Mutating a minibinder against an archaeal VapC toxin

The starting design is a helical minibinder of 67 residues that rests its second and third helices against a type II toxin-antitoxin system VapC family toxin from Archaea. Nothing here has been measured in an assay: all structures and all effects on binding are a model's predictions.

Target sequence: MALVGCLDTRFYFAHAQDEASWTRKVVNEASHRGSLIVSSTITIAELVSAMGTTAGLETTQLRVNSARLAGVNFIPLSEKIASKAGEMILKNSDLPLADAVIAATALDLTRGRVYTDDPHFQKITGIHVVWGRT

Starting binder sequence: SEKEREVRKLIAELKEKVEEYKKTGDKKVLKEIVSILMKIMEYKISVADFPELLETLFELEDALNAQ

The two are predicted to dock like this:
Amino acid sequence: MALVGCLDTRFYFAHAQDEASWTRKVVNEASHRGSLIVSSTITIAELVSAMGTTAGLETTQLRVNSARLAGVNFIPLSEKIASKAGEMILKNSDLPLADAVIAATALDLTRGRVYTDDPHFQKITGIHVVWGRT
Amino acid sequence: SEKEREVRKLIAELKEKVEEYKKTGDKKVLKEIVSILMKIMEYKISVADFPELLETLFELEDALNAQ
């Protein structure tokens, strides 16, 4: 079955601590024909800033490059995605910018599926949060 | 093919360095691992054609968690 999904920072933290669990199954699907697993490049900024001081920059770079090699597509912040993220914030002013960019990426590429446990995503029309399963 | 041989050689080197890091925790080995990953990325391969790479990447996660 083809799998589509957008991975946020929370997914990567779970994956870093997950030895034989559902996150590895999601990453494994990134290599399959017909599947599309993505992350926004803004998630790279969040990973570096959140992990870099405790886990070190090299370890954080390895996790990003490992996901990329496994088949995760890192999507740059396009003008189209930026504009849609802004529209989301107009509708919900409490929505952090990074979450809006991630949600807009998911709406564009993964039918709104986002792998996260962050409650901010639950309020966004068209977003379908996934956690703990493929 | 020659491309496939070169990539499989790099994957074998990656596996050796991941095992070394798991045993030693030596941060200099992490820099070598970064270099090997960057070389593999230059070939722009599909990981579907190299399942041993994905296995090695999960072994890297295990090694990072152990340290």

On binder helix 2, L30, I33 and V34 gather around the target's L62, while K31 lies against the target's E58. Further along, L37 and M41 meet target L69, and M41 also touches target N65. The binder's loop residue V47 sits against S31 and A70 of the target.

On binder helix 3, L54 and L57 cover a target patch made of N28, S66, L69 and A70. F58 rests on target H15, R24 and V27, and L64 on target T59 and R63. This helix also makes polar contacts: E61 forms a salt bridge with target R63, D62 forms one with target R24, and the binder's N65 hydrogen bonds to the backbone of target A16.

The first mutant, L30->K on binder helix 2, is predicted to bind far better than the starting design. Leucine touches only target L62. Lysine keeps that contact, extends along target E58 and hydrogen bonds to target T59. Nearby, binder K31 gains a salt bridge with E58, and binder V34 comes into contact with the same glutamate. Lysine probably suits this spot because its hydrocarbon stem can cover a leucine while its amine reaches polar neighbours. This mutant becomes the parent, the design on which further mutations are made and against which they are judged.

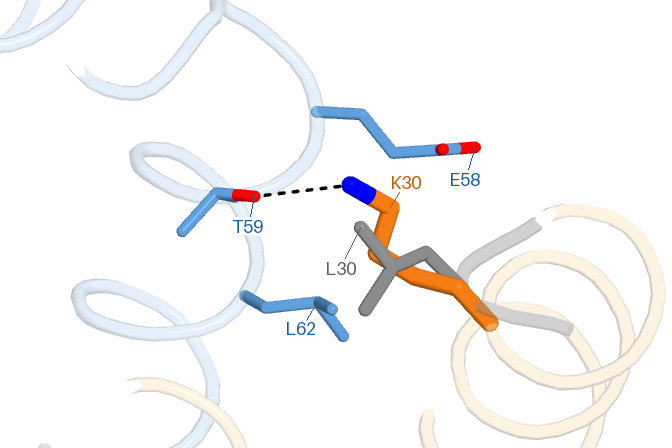
L30->K with target E58, T59 and L62, showing the old side chain in gray, the new one in orange and target residues in blue. Dashes in these pictures mark polar contacts in a single prediction; a bond that most other predictions lack is treated as absent in the text.

With F58->W on binder helix 3, predicted affinity falls sharply. In the parent, phenylalanine lies against target R24 and V27, and its backbone hydrogen bonds to R24. Tryptophan touches target H15, R24 and N28 but loses V27 and the hydrogen bond, and binder K31 loses its salt bridge. The larger ring may fit poorly enough to shift the whole binder.

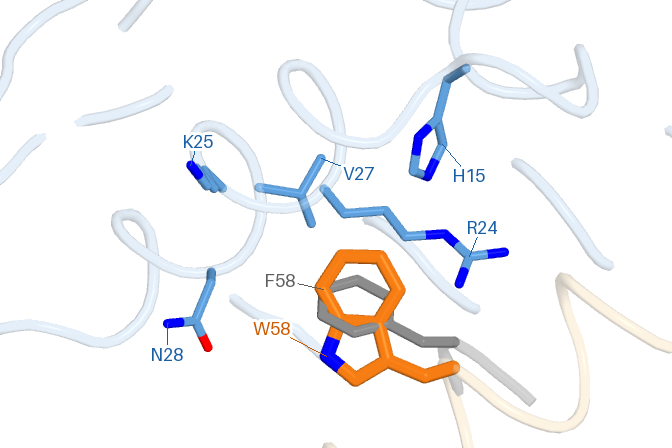
F58->W with target H15, R24, K25, V27 and N28.

D62->W, a turn further along helix 3, comes out far behind the parent in the prediction. The aspartate's salt bridge with target R24 gives way to a ring resting on target D18, and binder N65 loses its hydrogen bonds to target A16 and R63. A bulky, neutral group seems a poor exchange for a charge pair on this polar surface.

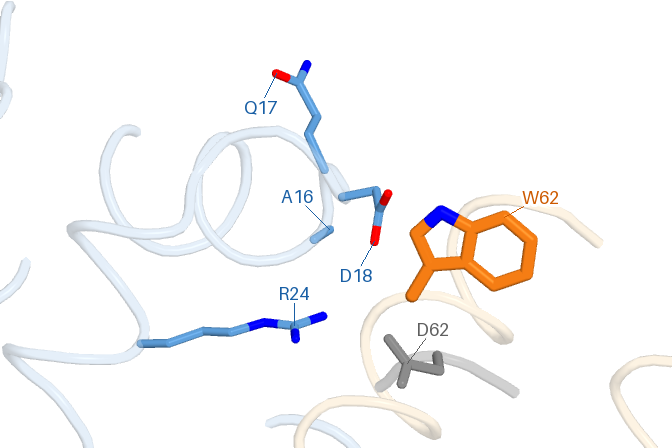
D62->W beside target A16, Q17, D18 and R24.

For D62->R, the modelled interaction gets weaker. Arginine trades the salt bridge to target R24 for one to target D18, which leaves its positive charge close to R24. The hydrogen bonds from binder F58 and N65 also disappear. Repulsion and these losses plausibly outweigh the new pairing.

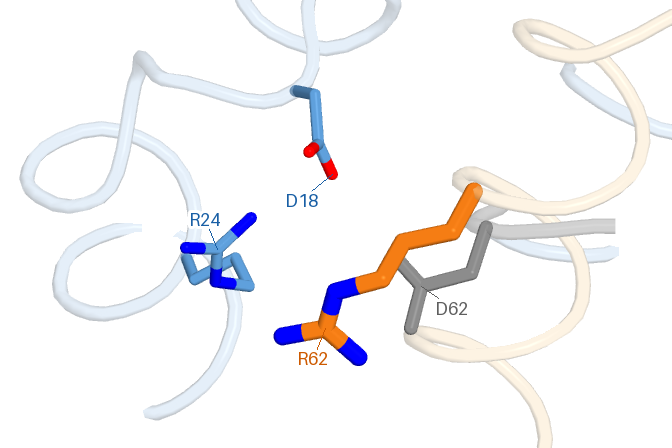
D62->R with target D18 and R24.

N65->W, near the end of binder helix 3, has a negative predicted effect. The parent's asparagine hydrogen bonds to the target's A16 backbone and to its R63. Tryptophan leans on target Q17 and D18 instead, and binder L64 loses touch with target L62. Either the missing hydrogen bonds or the added bulk could be responsible.

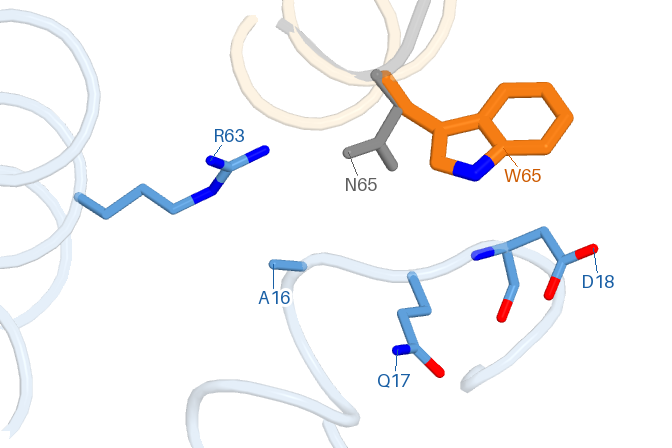
N65->W near target A16, Q17, D18 and R63.

N65->M leaves predicted affinity about where it is. Methionine also gives up the hydrogen bonds, and binder L64 again parts from target L62, but the new side chain settles along target A16, Q17 and D18. This suggests that a flexible chain can make up for the lost bonds where a rigid ring cannot. The parent keeps its asparagine.

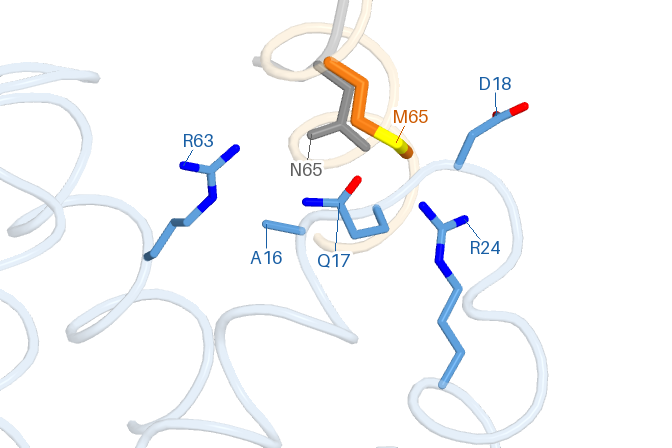
N65->M with target A16, Q17, D18, R24 and R63.

The mutant E61->P is predicted to bind far worse. In the parent, this helix 3 glutamate forms a salt bridge with target R63. The mutant cannot be placed reliably on the target, so its contacts are unknown. Proline removes the charge and lacks the backbone NH that a helix relies on, and either could contribute.

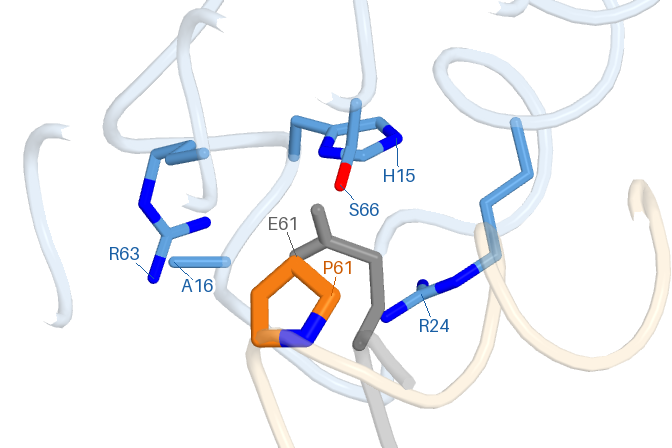
E61->P with target H15, A16, R24, R63 and S66.

F58->Y makes the modelled interaction much weaker. Tyrosine stays against target R24 and hydrogen bonds to its backbone, but the phenylalanine's contact with target V27 is gone, as is the bond from the binder's own backbone to R24. Binder K30 and V34 also come away from target E58. Tryptophan shares these losses, which points to a site with little room for more than a plain phenyl ring.

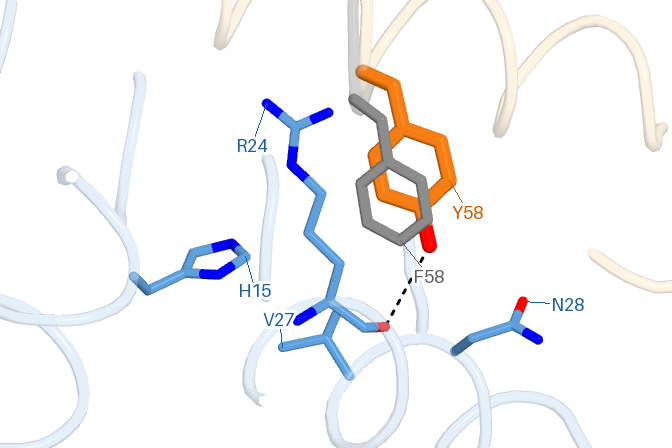
F58->Y among target H15, R24, V27 and N28.

On binder helix 2, K31->M comes out behind in the prediction. Methionine still reaches target E58 but cannot form the lysine's salt bridge, and binder K30 and V34 lose their contacts with that glutamate. The charge pair appears to help hold this part of the helix against the target.

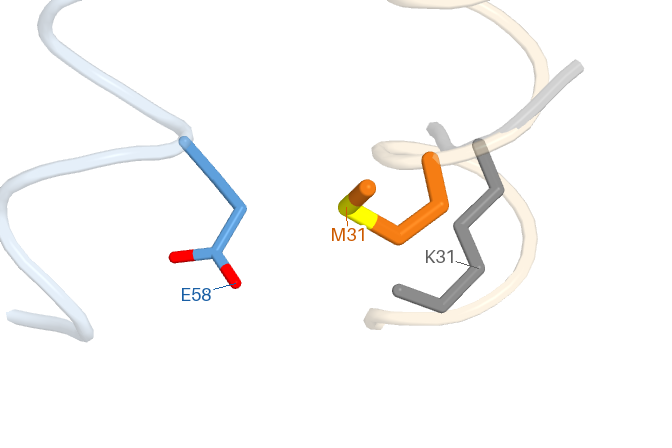
K31->M next to target E58.

With K27->E, also on helix 2, predicted affinity rises. The lysine has no consistent contact with the target, and the glutamate sits near the like charge of target E58, so the contacts do not explain the gain. One possibility is that an acid a turn away from binder K30 and K31 steadies the helix. The mutation joins L30->K in the parent.

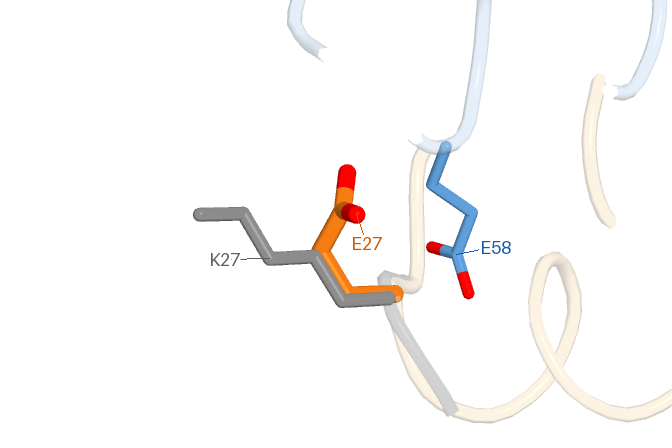
K27->E and target E58.

L37->M, in the middle of binder helix 2, is roughly neutral in the prediction. Leucine touches target L62 and L69, and methionine keeps both while adding target N65 and S66. The wider reach brings no clear benefit, perhaps because a more flexible chain costs more to hold in place. The parent retains L37.

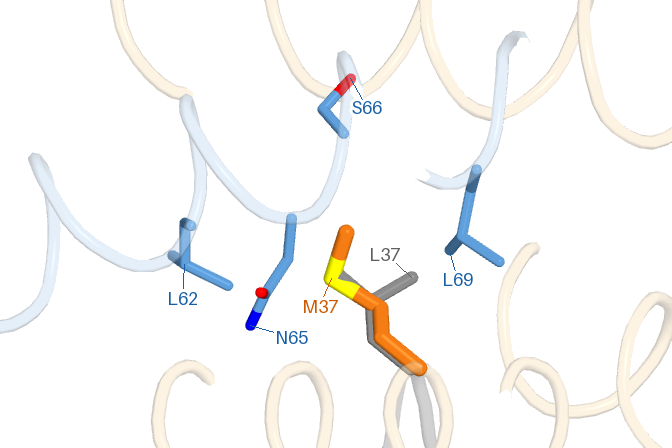
L37->M with target L62, N65, S66 and L69.

The predicted effect of D62->E is negative. Both acids form a salt bridge with target R24 and lie near the like charge of target D18. Glutamate also rests against R24, and binder E61 gains a hydrogen bond to target S66, so the contacts offer no clear cause. The shorter aspartate may simply make the bridge with less strain.

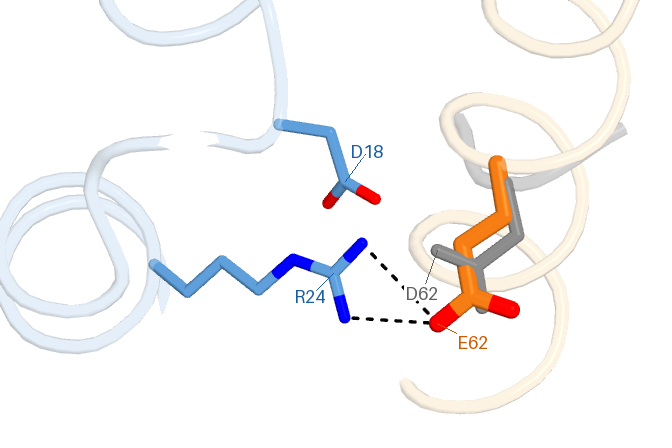
D62->E beside target D18 and R24.

M38->D on binder helix 2 comes out ahead in the prediction. Methionine and aspartate both only graze the target's N65, and the visible change is on helix 3, where binder E61 gains a hydrogen bond to target S66. That bond also appears with D62->E, so it is unlikely to be the whole explanation, and the benefit may be indirect. The parent now carries K27->E + L30->K + M38->D.

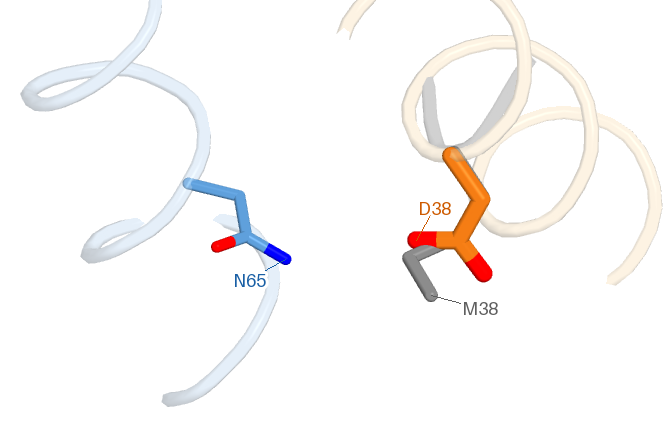
M38->D near the target's N65.

Made on this updated parent, N65->W is predicted to bind far worse. The binder's asparagine here hydrogen bonds to target R63. Tryptophan drops that bond and again lies on target Q17 and D18, and the bond from binder E61 to target S66 is lost too. That additional loss may be why the penalty is larger than before.

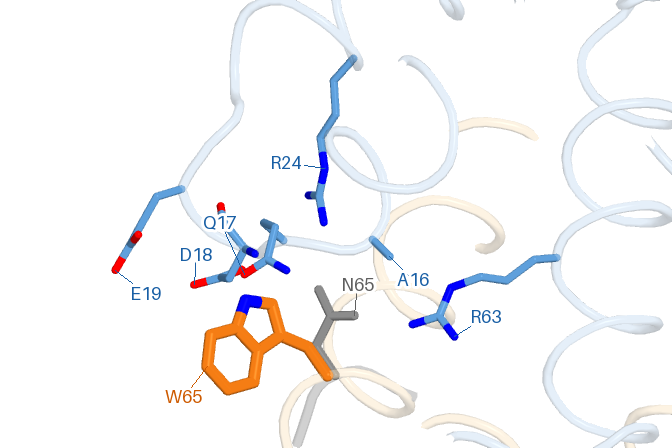
N65->W with target A16, Q17, D18, E19, R24 and R63.

With L37->F, predicted affinity falls. In this parent the leucine touches only target L69, whereas phenylalanine spreads over target L62, N65, S66 and L69. Around target L62, binder I33 and L60 gain contact while K30 and V34 lose it, and binder E61 no longer bonds to target S66. The ring seems to make room for itself at its neighbours' expense.

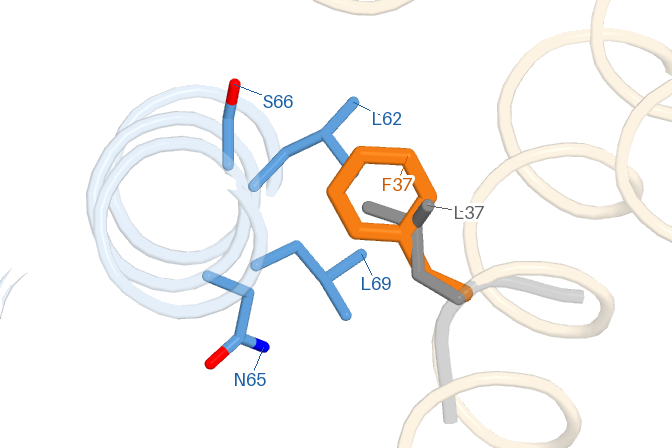
L37->F among target L62, N65, S66 and L69.

L37->Y has a strongly negative predicted effect. Tyrosine reaches beyond target L69 to the same residues as phenylalanine and hydrogen bonds to target S66, while binder E61 loses its bond to that serine. Binder K30 and V34 also separate from target E58. Aromatic bulk is again the likely problem, possibly compounded by a hydroxyl that competes for S66.

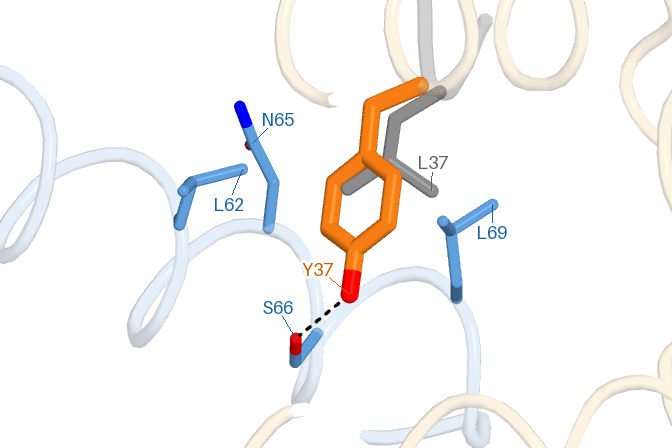
L37->Y with target L62, N65, S66 and L69.

The modelled interaction gets weaker with the binder mutation N65->Y. Like tryptophan, tyrosine gives up the hydrogen bond to target R63 and rests on target Q17 and D18. Since methionine is tolerated in an earlier parent, the likely reading is that aromatic rings compensate poorly for the lost bond at this polar edge.

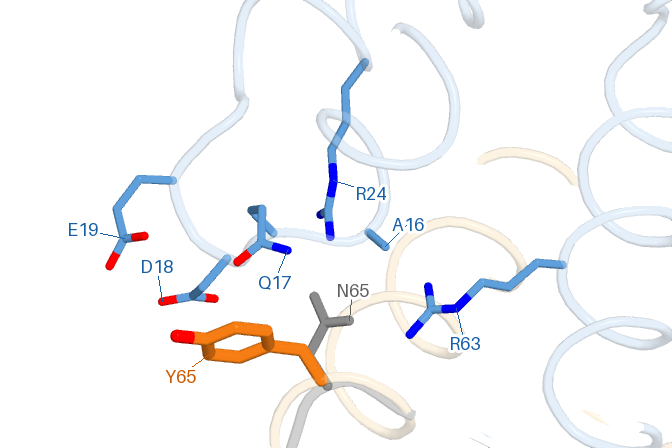
N65->Y beside target A16, Q17, D18, E19, R24 and R63.

The best design overall is K27->E + L30->K + M38->D. It is predicted to bind far better than the starting design, and its interface is modelled with confidence.

Final binder sequence: SEKEREVRKLIAELKEKVEEYKKTGDEKVKKEIVSILDKIMEYKISVADFPELLETLFELEDALNAQ

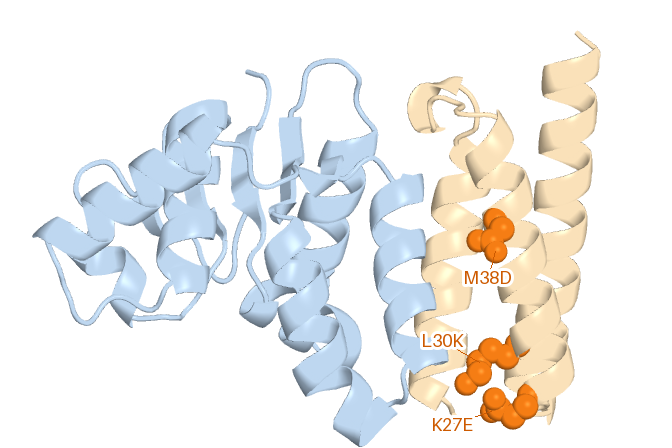
The whole final complex, with the target in pale blue, the binder in pale orange and the mutated side chains E27, K30 and D38 as orange spheres.

Against this target, the predictions favor a nonpolar centre bordered by well-matched charges. Binder V34, L37, I40, M41, L54, L57 and L64 cover the target's L62, L69 and A70, while the binder loop sets V47 against target S31 and pairs D49 with target R33. Of these positions only 37 is varied, and it prefers leucine or methionine to an aromatic ring. On helix 2, the largest predicted gain comes from lysine at 30, which spans target E58, T59 and L62, and lysine is also favored at 31 for its salt bridge to E58. Acids are favored at binder positions 27 and 38, for reasons the contacts leave open.

On binder helix 3, the predictions favor phenylalanine at 58 against target R24 and V27, glutamate at 61 for target R63 and S66 (though it is compared only with proline), aspartate at 62 for target R24, and asparagine or methionine at 65. They argue against aromatic rings at 37 and 65, larger rings at 58, proline at 61, loss of the charge at 31, and a longer, bulkier or positive side chain at 62. Extra contacts alone do not raise predicted affinity, especially when they displace the salt bridges and hydrogen bonds already in place.